Target, a DUF1033 family protein: MHEIFYTKGFEEPWWMLEGWEKDIRDQKSFDEFQEALAYFEERKKGMDQKFSSSKSKGQGAVAFWNEGDLAFCEECEENLQIYHGLLWTHNKKPINSF

Starting antibody Fv, numbered sequentially along each chain: VH: EVQLVQSGAEVKKPGASVKVSCKASGYNFTYLAIHWVRQAPGQGLEWIGYIHPEDGDTTYRRKFQGRVTMTADTSTSTVYMELSSLRSEDTAVYYCARRRRSPTGLQYWGQGTLVTVSS VL: DVQVTQSPSSLSASVGDRVTITCRSSQSSEESFPDNAISWYLHKPGKAPQLLIYEDSTRASGVPDRFSGSGSGTDFTLTISSLQPEDFATYYCQQPDFSMRTFGQGTKVEIK

A model of the two together, with the target as the first chain:
Amino acid sequence: MHEIFYTKGFEEPWWMLEGWEKDIRDQKSFDEFQEALAYFEERKKGMDQKFSSSKSKGQGAVAFWNEGDLAFCEECEENLQIYHGLLWTHNKKPINSF
Amino acid sequence: EVQLVQSGAEVKKPGASVKVSCKASGYNFTYLAIHWVRQAPGQGLEWIGYIHPEDGDTTYRRKFQGRVTMTADTSTSTVYMELSSLRSEDTAVYYCARRRRSPTGLQYWGQGTLVTVSS
Amino acid sequence: DVQVTQSPSSLSASVGDRVTITCRSSQSSEESFPDNAISWYLHKPGKAPQLLIYEDSTRASGVPDRFSGSGSGTDFTLTISSLQPEDFATYYCQQPDFSMRTFGQGTKVEIK
Repeated sequence: MHEIFYTKGFEEPWWMLEGWEKDIRDQKSFDEFQEALAYFEERKKGMDQKFSSSKSKGQGAVAFWNEGDLAFCEECEENLQIYHGLLWTHNKKPINSF
Repeated sequence: EVQLVQSGAEVKKPGASVKVSCKASGYNFTYLAIHWVRQAPGQGLEWIGYIHPEDGDTTYRRKFQGRVTMTADTSTSTVYMELSSLRSEDTAVYYCARRRRSPTGLQYWGQGTLVTVSS
Repeated sequence: DVQVTQSPSSLSASVGDRVTITCRSSQSSEESFPDNAISWYLHKPGKAPQLLIYEDSTRASGVPDRFSGSGSGTDFTLTISSLQPEDFATYYCQQPDFSMRTFGQGTKVEIK
């Protein structure tokens, strides 16, 4: 099972720390690698056009952001950068390479 | 101000169970998980596991799997860690801790709870 | 499971000395982040641990600038540029493994 998540939160998608699933805003599942790849690349291309900054980890995790797009974190008592993420997993593990 | 306040010291016999509480304040209790860390005499810090209060999600270090249970009560903003089948090696100071909202570091710590297991 | 190993296990030093403690991760590239996010803690008996450094090199709020962290890959270092009387303590590194956390065995810094 291939899954591709769109996340929005205070951290890049590849951390997958406790509670990261609460940042998931959208997800899609695919049986076949090629379907997942086509969807992932299409979403990545679209997000590249929307955000000025990005960073990748491996082949299946990308963070996108606009510098200065901050939100107040009450628990931190500070404004933190908002990250938009794409995360591709296979059998619940991140895809690092093809 | 974020605060974690733990229950008082406990003395237990081998084979018993202990339940330590950690009351959180100064933030929305459901936003971040609470971790548990212990230190036995003469030993280093040892991570036990975490609980996320919103949905009760838990992960325990393999060493403690089957002996530890963590629960949360959102109405009182309190988490509990219960350790069963106690042995003398479980004598330790037990801490609850919460990470920074930005990744990884455990910034906020409870004052610690001494659990002594002796016959 | 990720393990981290500290070196040395203890050291003796005088006020004003430069102290260096190292932390080495056992992570493989397949199971870990490319950039390990090491945290460093100070711990004194009877007190809760205090976070000094997170994300390898970022000082926590209120931590004096004599504390610095560095490193990459599997090897990380905490440096105290000029040891003060309040710095005699045990120091721990800590690494995440997704939602889990692993502490090093500790380095005790003692007065010479």

The site on the target combines acidic loop residues, Glu11 and Glu18, with a hydrophobic stretch from Trp14 to Leu17 and a patch around Cys73, Glu75 and Cys76. At the start, heavy-chain Arg99 pairs with both loop glutamates, heavy-chain Arg101 lies against the cysteines, and light-chain Phe33 rests on target Trp14 and Lys57. All structures and outcomes here are computed predictions, untested by experiment.

Relative to the starting design, heavy-chain P103Y strengthens the predicted association and becomes the current lead. The CDR-H3 proline lies against target Trp15, whereas the tyrosine only grazes Leu17. The benefit may come from the loop resettling: heavy-chain Arg98 gains a salt bridge to target Glu75, although heavy-chain Arg101 loses one to target Glu11.

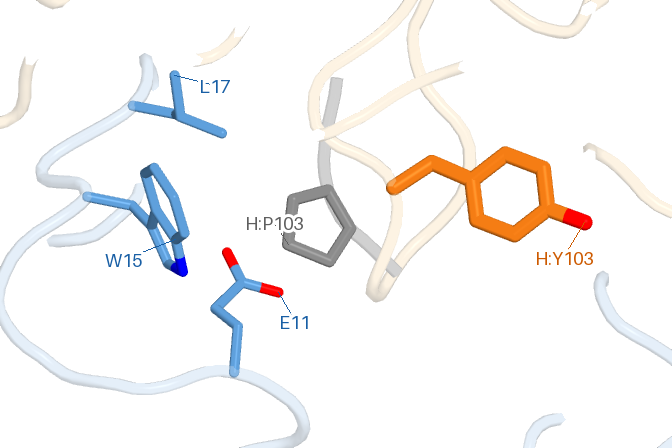
Heavy-chain P103Y, with the old side chain gray, the new one orange, and target Glu11, Trp15 and Leu17 blue. Only one of the repeated predictions is pictured each time, with dashes for its possible hydrogen bonds; the discussion ignores those that don't recur across predictions.

Heavy-chain G26N doesn't move predicted binding and is set aside. This CDR-H1 glycine only brushes target Glu75, and asparagine finds no lasting partner for its amide.

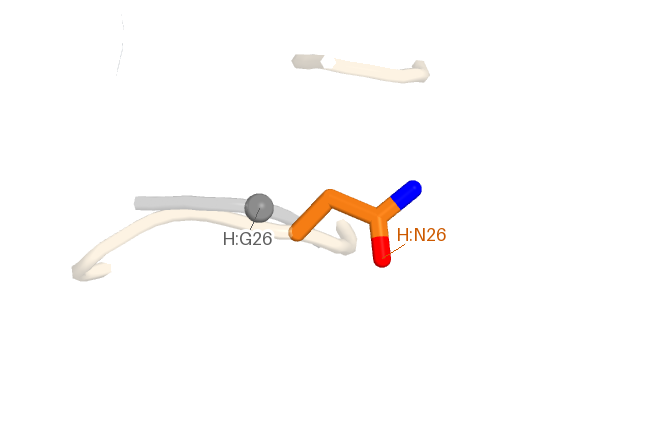
Heavy-chain G26N, with no target residue near enough to draw.

Once light-chain F98R is introduced, the modelled interaction persists much as before. Packing from CDR-L3 against target Met16 and Pro94 gives way to glancing contacts with Trp15, Met16, Leu17 and Lys93. The ring appears dispensable, but stays in the current lead.

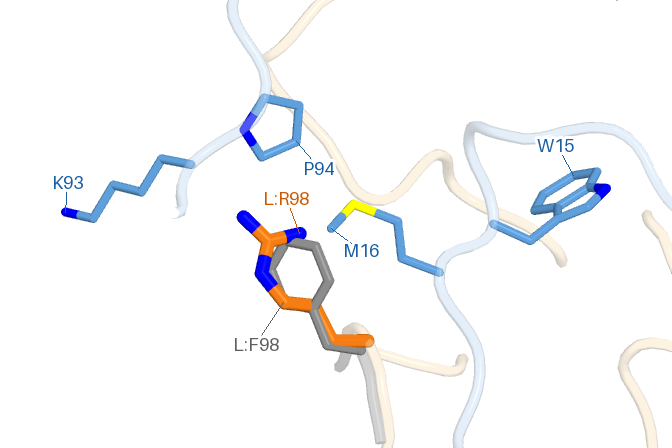
Light-chain F98R with target Trp15, Met16, Lys93 and Pro94.

Heavy-chain R99N sharply weakens predicted affinity. The CDR-H3 arginine bridges target Glu11 and Glu18 while lying against Leu17, and with asparagine the complex cannot be placed reliably. A short, neutral side chain probably lacks the reach and charge this acidic pair needs.

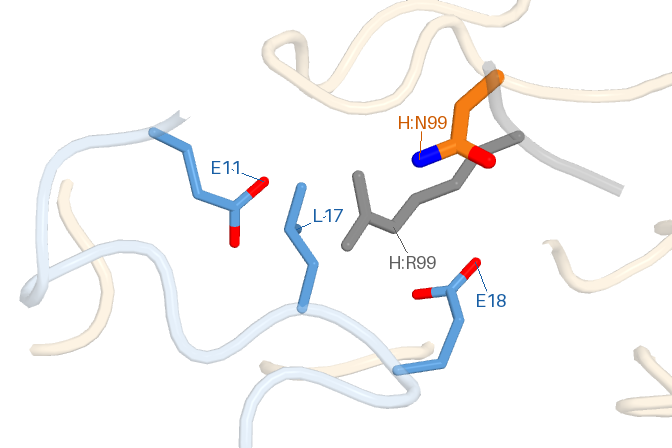
Heavy-chain R99N with target Glu11, Leu17 and Glu18.

Compared with the current lead, light-chain P96Y strengthens the computed association and is carried forward. In CDR-L3, proline scarcely reaches target Leu17. Tyrosine packs against it and hydrogen-bonds to the backbone of target Trp15 and Met16, so a ring with a polar tip seems well suited here. Light-chain Asp35 also gains a backbone hydrogen bond to target Trp14.

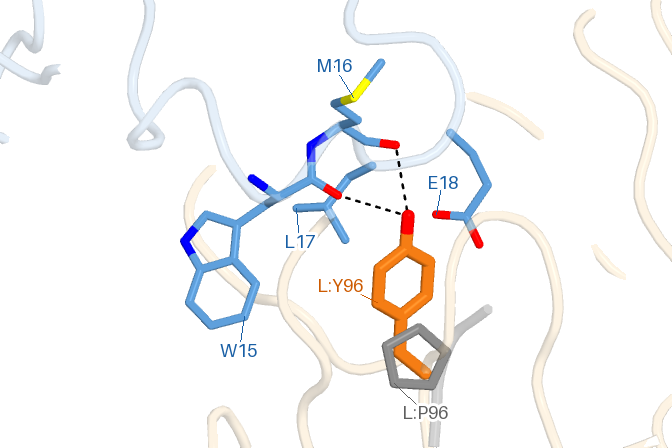
Light-chain P96Y with target Trp15, Met16, Leu17 and Glu18.

Heavy-chain Y31D improves predicted binding and joins the current lead. The CDR-H1 tyrosine only skims target Lys22, while aspartate forms a salt bridge with it, and the backbone of heavy-chain Thr30 adds a hydrogen bond to the same lysine. Charge pairing is the likely source of the gain.

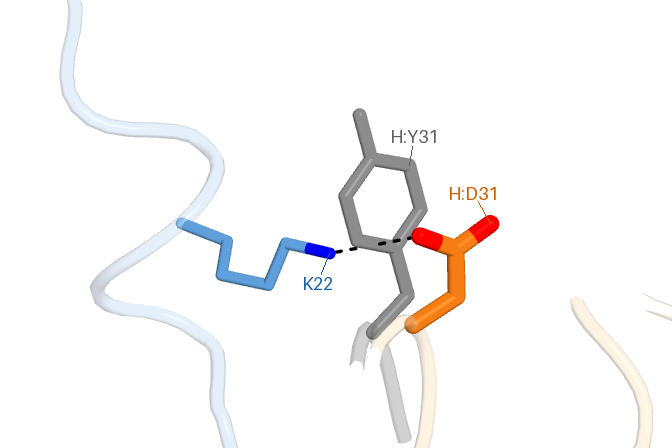
Heavy-chain Y31D with target Lys22.

With heavy-chain S102G in place, the modelled interaction is essentially unaltered, and the current lead keeps serine. Glycine gives up packing against target Leu80 but preserves the hydrogen bond to Glu11, which comes from the CDR-H3 backbone and needs no side chain.

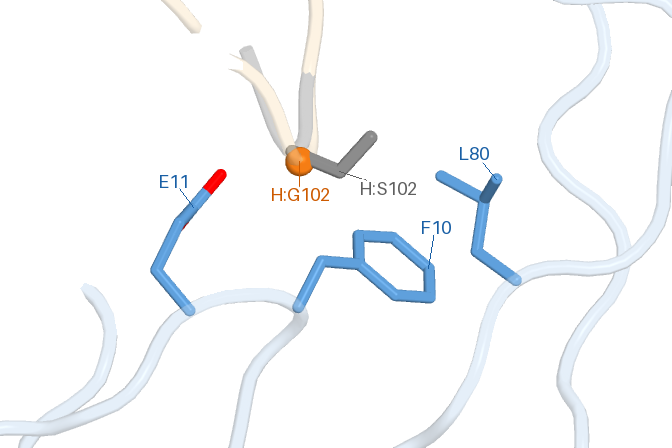
Heavy-chain S102G with target Phe10, Glu11 and Leu80.

A variant combining heavy-chain R100E and R101Y with light-chain E30R and D35N greatly weakens predicted affinity. It yields no dependable pose. The edits remove side chains that form salt bridges with target Glu78, Glu75 and Lys57, and heavy-chain Glu100 may also repel target Glu78, but no single edit can be blamed.

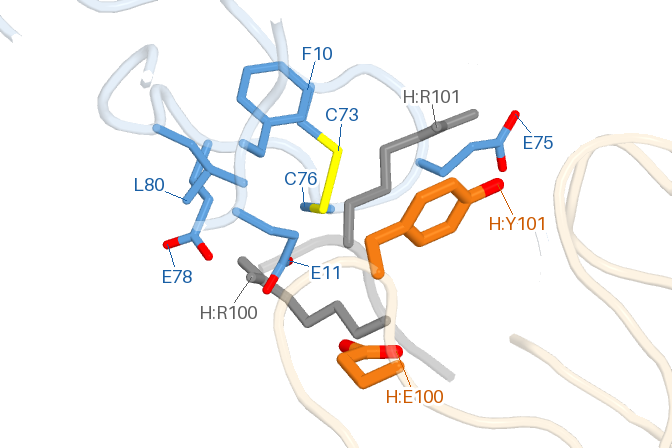
Heavy-chain R100E and R101Y with target Phe10, Cys73, Glu75, Cys76 and Glu78.

Relative to the current lead, heavy-chain S102V severely weakens the predicted association. Valine keeps the backbone bond to target Glu11 and adds packing against Phe10, but heavy-chain Arg100 loses its salt bridge to target Glu78. The branched side chain may displace the loop, though contacts gained elsewhere leave the size of the drop unexplained.

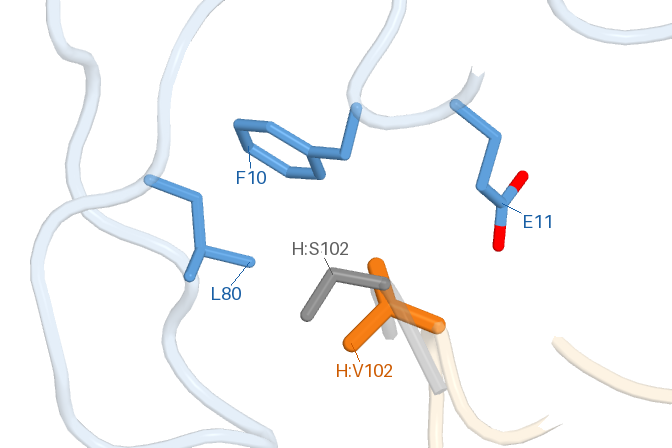
Heavy-chain S102V with target Phe10, Glu11 and Leu80.

Light-chain D35P makes little difference to computed binding and is not kept. Proline still lies against target Trp14, Trp15 and Lys57, but loses aspartate's backbone hydrogen bond to Trp14 and salt bridge to Lys57. Packing may be enough at this CDR-L1 position.

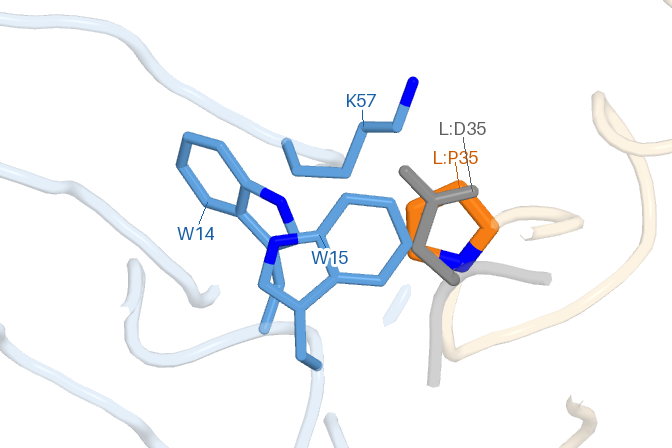
Light-chain D35P with target Trp14, Trp15 and Lys57.

Once heavy-chain T30E, D31T, R101V and S102H are introduced, the modelled interaction weakens. CDR-H1 loses its hydrogen bond and salt bridge to target Lys22. Valine still packs around target Cys73 but cannot pair with the charge of Glu75, while histidine keeps serine's contacts. The lost charge pairs are a plausible cause, although the edits are not separated.

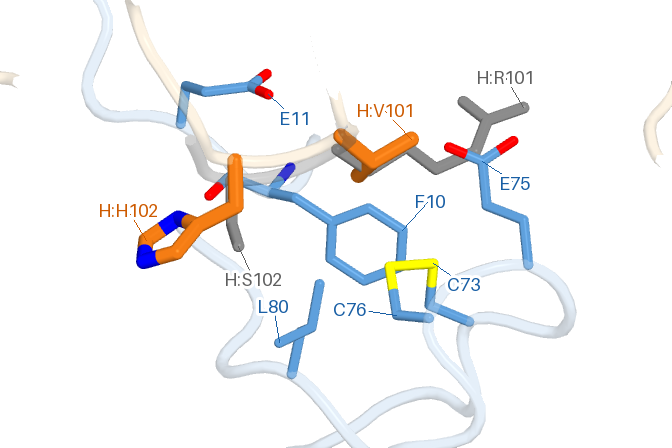
Heavy-chain R101V and S102H with target Phe10, Glu11, Cys73, Glu75 and Leu80.

Heavy-chain S102G together with light-chain S32G, D35A and D97Y improves predicted affinity, and all four enter the current lead. Light-chain Ala35 keeps the backbone bond to target Trp14 and packs against both tryptophans, without the Lys57 salt bridge. Light-chain Gly32 grazes target Lys57 and Gly58, and light-chain Tyr97 makes no stable contact. Elsewhere, target Glu18 gains a hydrogen bond from heavy-chain His35 and a salt bridge from heavy-chain Arg99. Smaller residues may let the loops seat better, but the credit belongs to the set, and S102G alone is neutral.

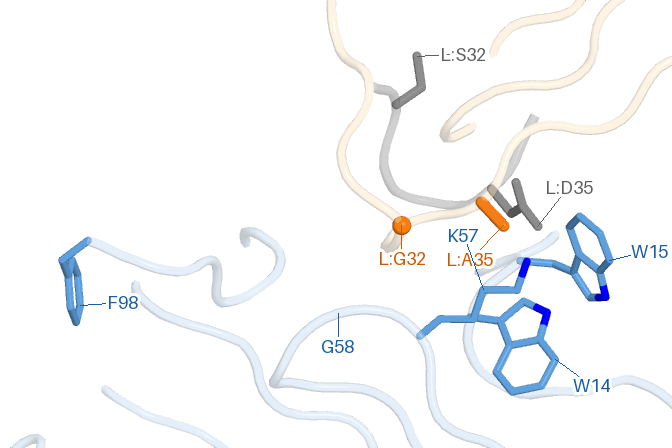
Light-chain D35A and S32G with target Trp14, Trp15, Lys57 and Gly58.

Against the current lead, light-chain P34G weakens the computed association. Packing against target Pro94 gives way to faint contact with Trp14 and Trp15, and neighboring light-chain Phe33 loses target Met16, Gly60 and Leu87. The rigid proline probably holds that ring in position.

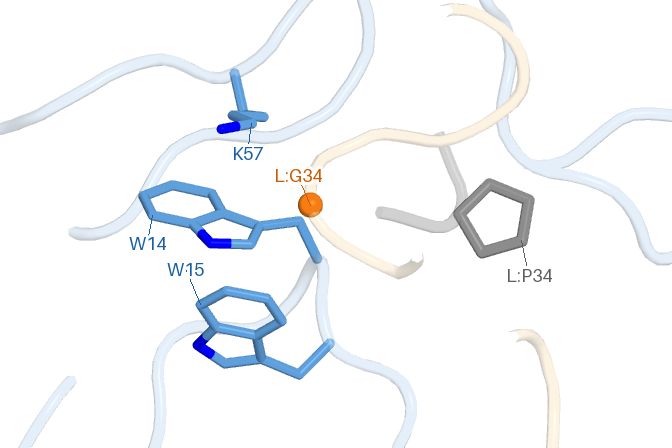
Light-chain P34G, the old binder overlaid on the new pose, with target Trp14, Trp15 and Lys57.

Heavy-chain R100V strongly impairs predicted binding. Valine packs against target Glu75 and Cys76 but cannot reproduce arginine's salt bridge to Glu78 or hydrogen bond to the Cys76 backbone. Heavy-chain Arg101 also loses its salt bridge to target Glu75. Hydrophobic contact seems a poor substitute for charge here.

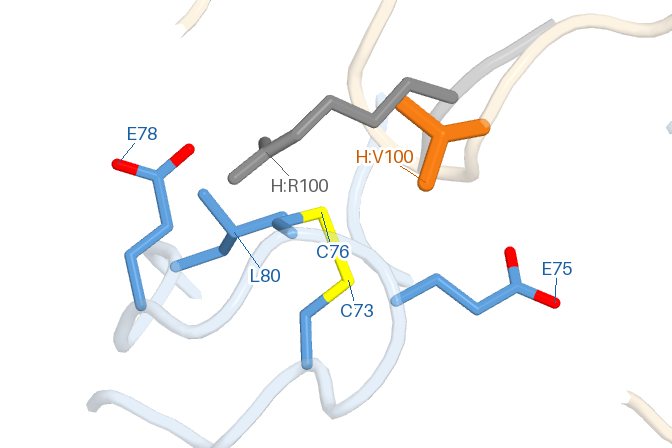
Heavy-chain R100V with target Cys73, Glu75, Cys76 and Glu78.

After light-chain S61G, the modelled interaction stays about the same, and the edit is left out. Neither residue at this CDR-L2 position holds a contact with the target.

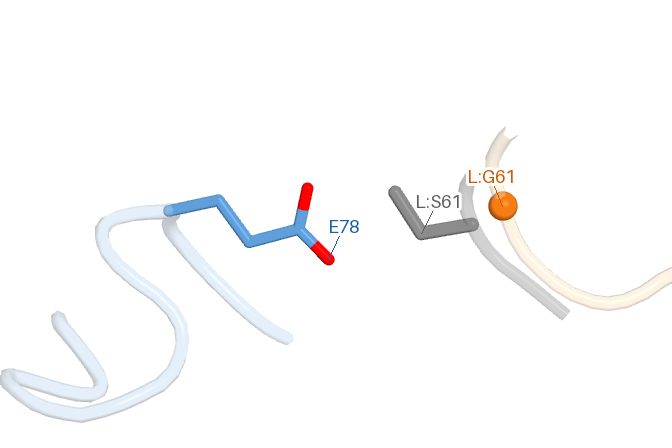
Light-chain S61G with target Glu78.

Heavy-chain R99L greatly lowers expected affinity. Leucine preserves packing against target Leu17 but forfeits the salt bridges to Glu11 and Glu18, and hydrogen bonds to those glutamates from heavy-chain Gly102 and His35 go too. Together with R99N, this suggests that the position depends on arginine's charge.

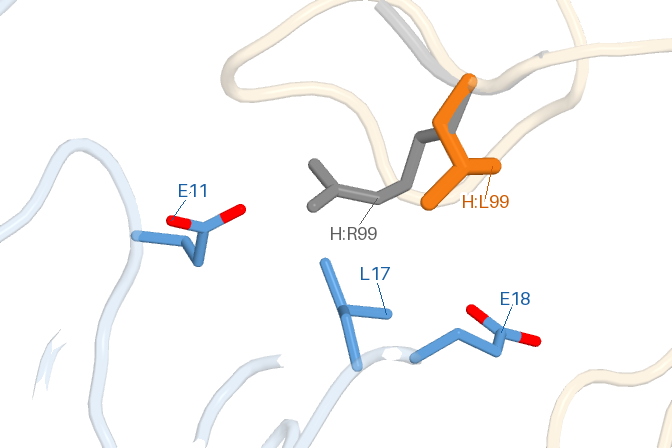
Heavy-chain R99L with target Glu11, Leu17 and Glu18.

Relative to the current lead, heavy-chain R100L and G102Y with light-chain A37F and R101Y weaken the predicted association by a wide margin. Both replaced arginines lose their salt bridges, the heavy-chain one to target Glu78 and the light-chain one to target Glu18. Heavy-chain Tyr102 packs broadly around target Phe10 and Leu80, and light-chain Phe37 meets target Trp15 as alanine does. The added bulk apparently cannot offset the losses, though each edit's share is unknown.

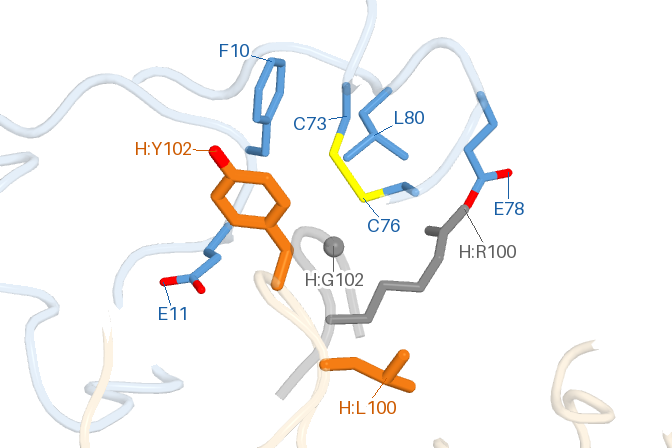
Heavy-chain G102Y and R100L with target Phe10, Glu11, Cys76, Glu78 and Leu80.

The best design overall carries heavy-chain Y31D, S102G and P103Y with light-chain S32G, D35A, P96Y and D97Y. It is predicted to bind far better than the start, with a confidently modelled interface.

Final sequence: VH: EVQLVQSGAEVKKPGASVKVSCKASGYNFTDLAIHWVRQAPGQGLEWIGYIHPEDGDTTYRRKFQGRVTMTADTSTSTVYMELSSLRSEDTAVYYCARRRRGYTGLQYWGQGTLVTVSS VL: DVQVTQSPSSLSASVGDRVTITCRSSQSSEEGFPANAISWYLHKPGKAPQLLIYEDSTRASGVPDRFSGSGSGTDFTLTISSLQPEDFATYYCQQYYFSMRTFGQGTKVEIK

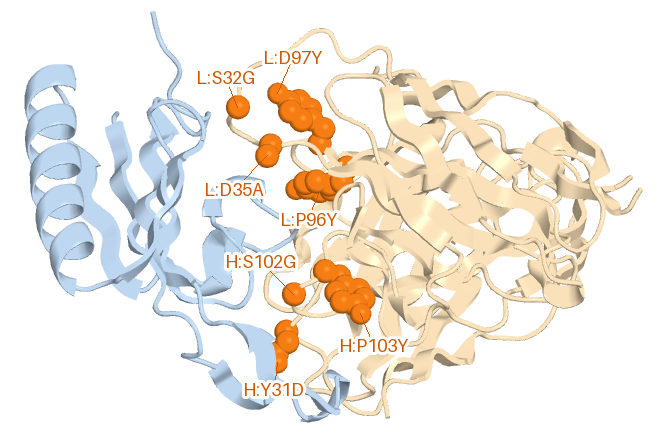
The final complex, with the target pale blue, the binder pale orange and side chains that differ from the start as orange spheres.

The predictions favor a positively charged CDR-H3 facing the target's glutamates. Heavy-chain Arg99, paired with target Glu11 and Glu18, and heavy-chain Arg100, paired with target Glu78, have the clearest support. Heavy-chain Arg101 and light-chain Arg101 also form salt bridges, but are changed only alongside other edits. Around this core, the predictions favor aspartate at heavy-chain 31 opposite target Lys22, tyrosine at light-chain 96 along target Trp15 to Leu17, and tyrosine at heavy-chain 103, whose benefit seems indirect.

They also favor serine or glycine at heavy-chain 102, and proline at light-chain 34 to support light-chain Phe33. Light-chain 35 and 98 tolerate the single edits tried, as do heavy-chain 26 and light-chain 61. The changes predicted to cost most, and so to avoid, are trading the central arginines for neutral or acidic residues and enlarging heavy-chain 102, even when the new side chain adds packing.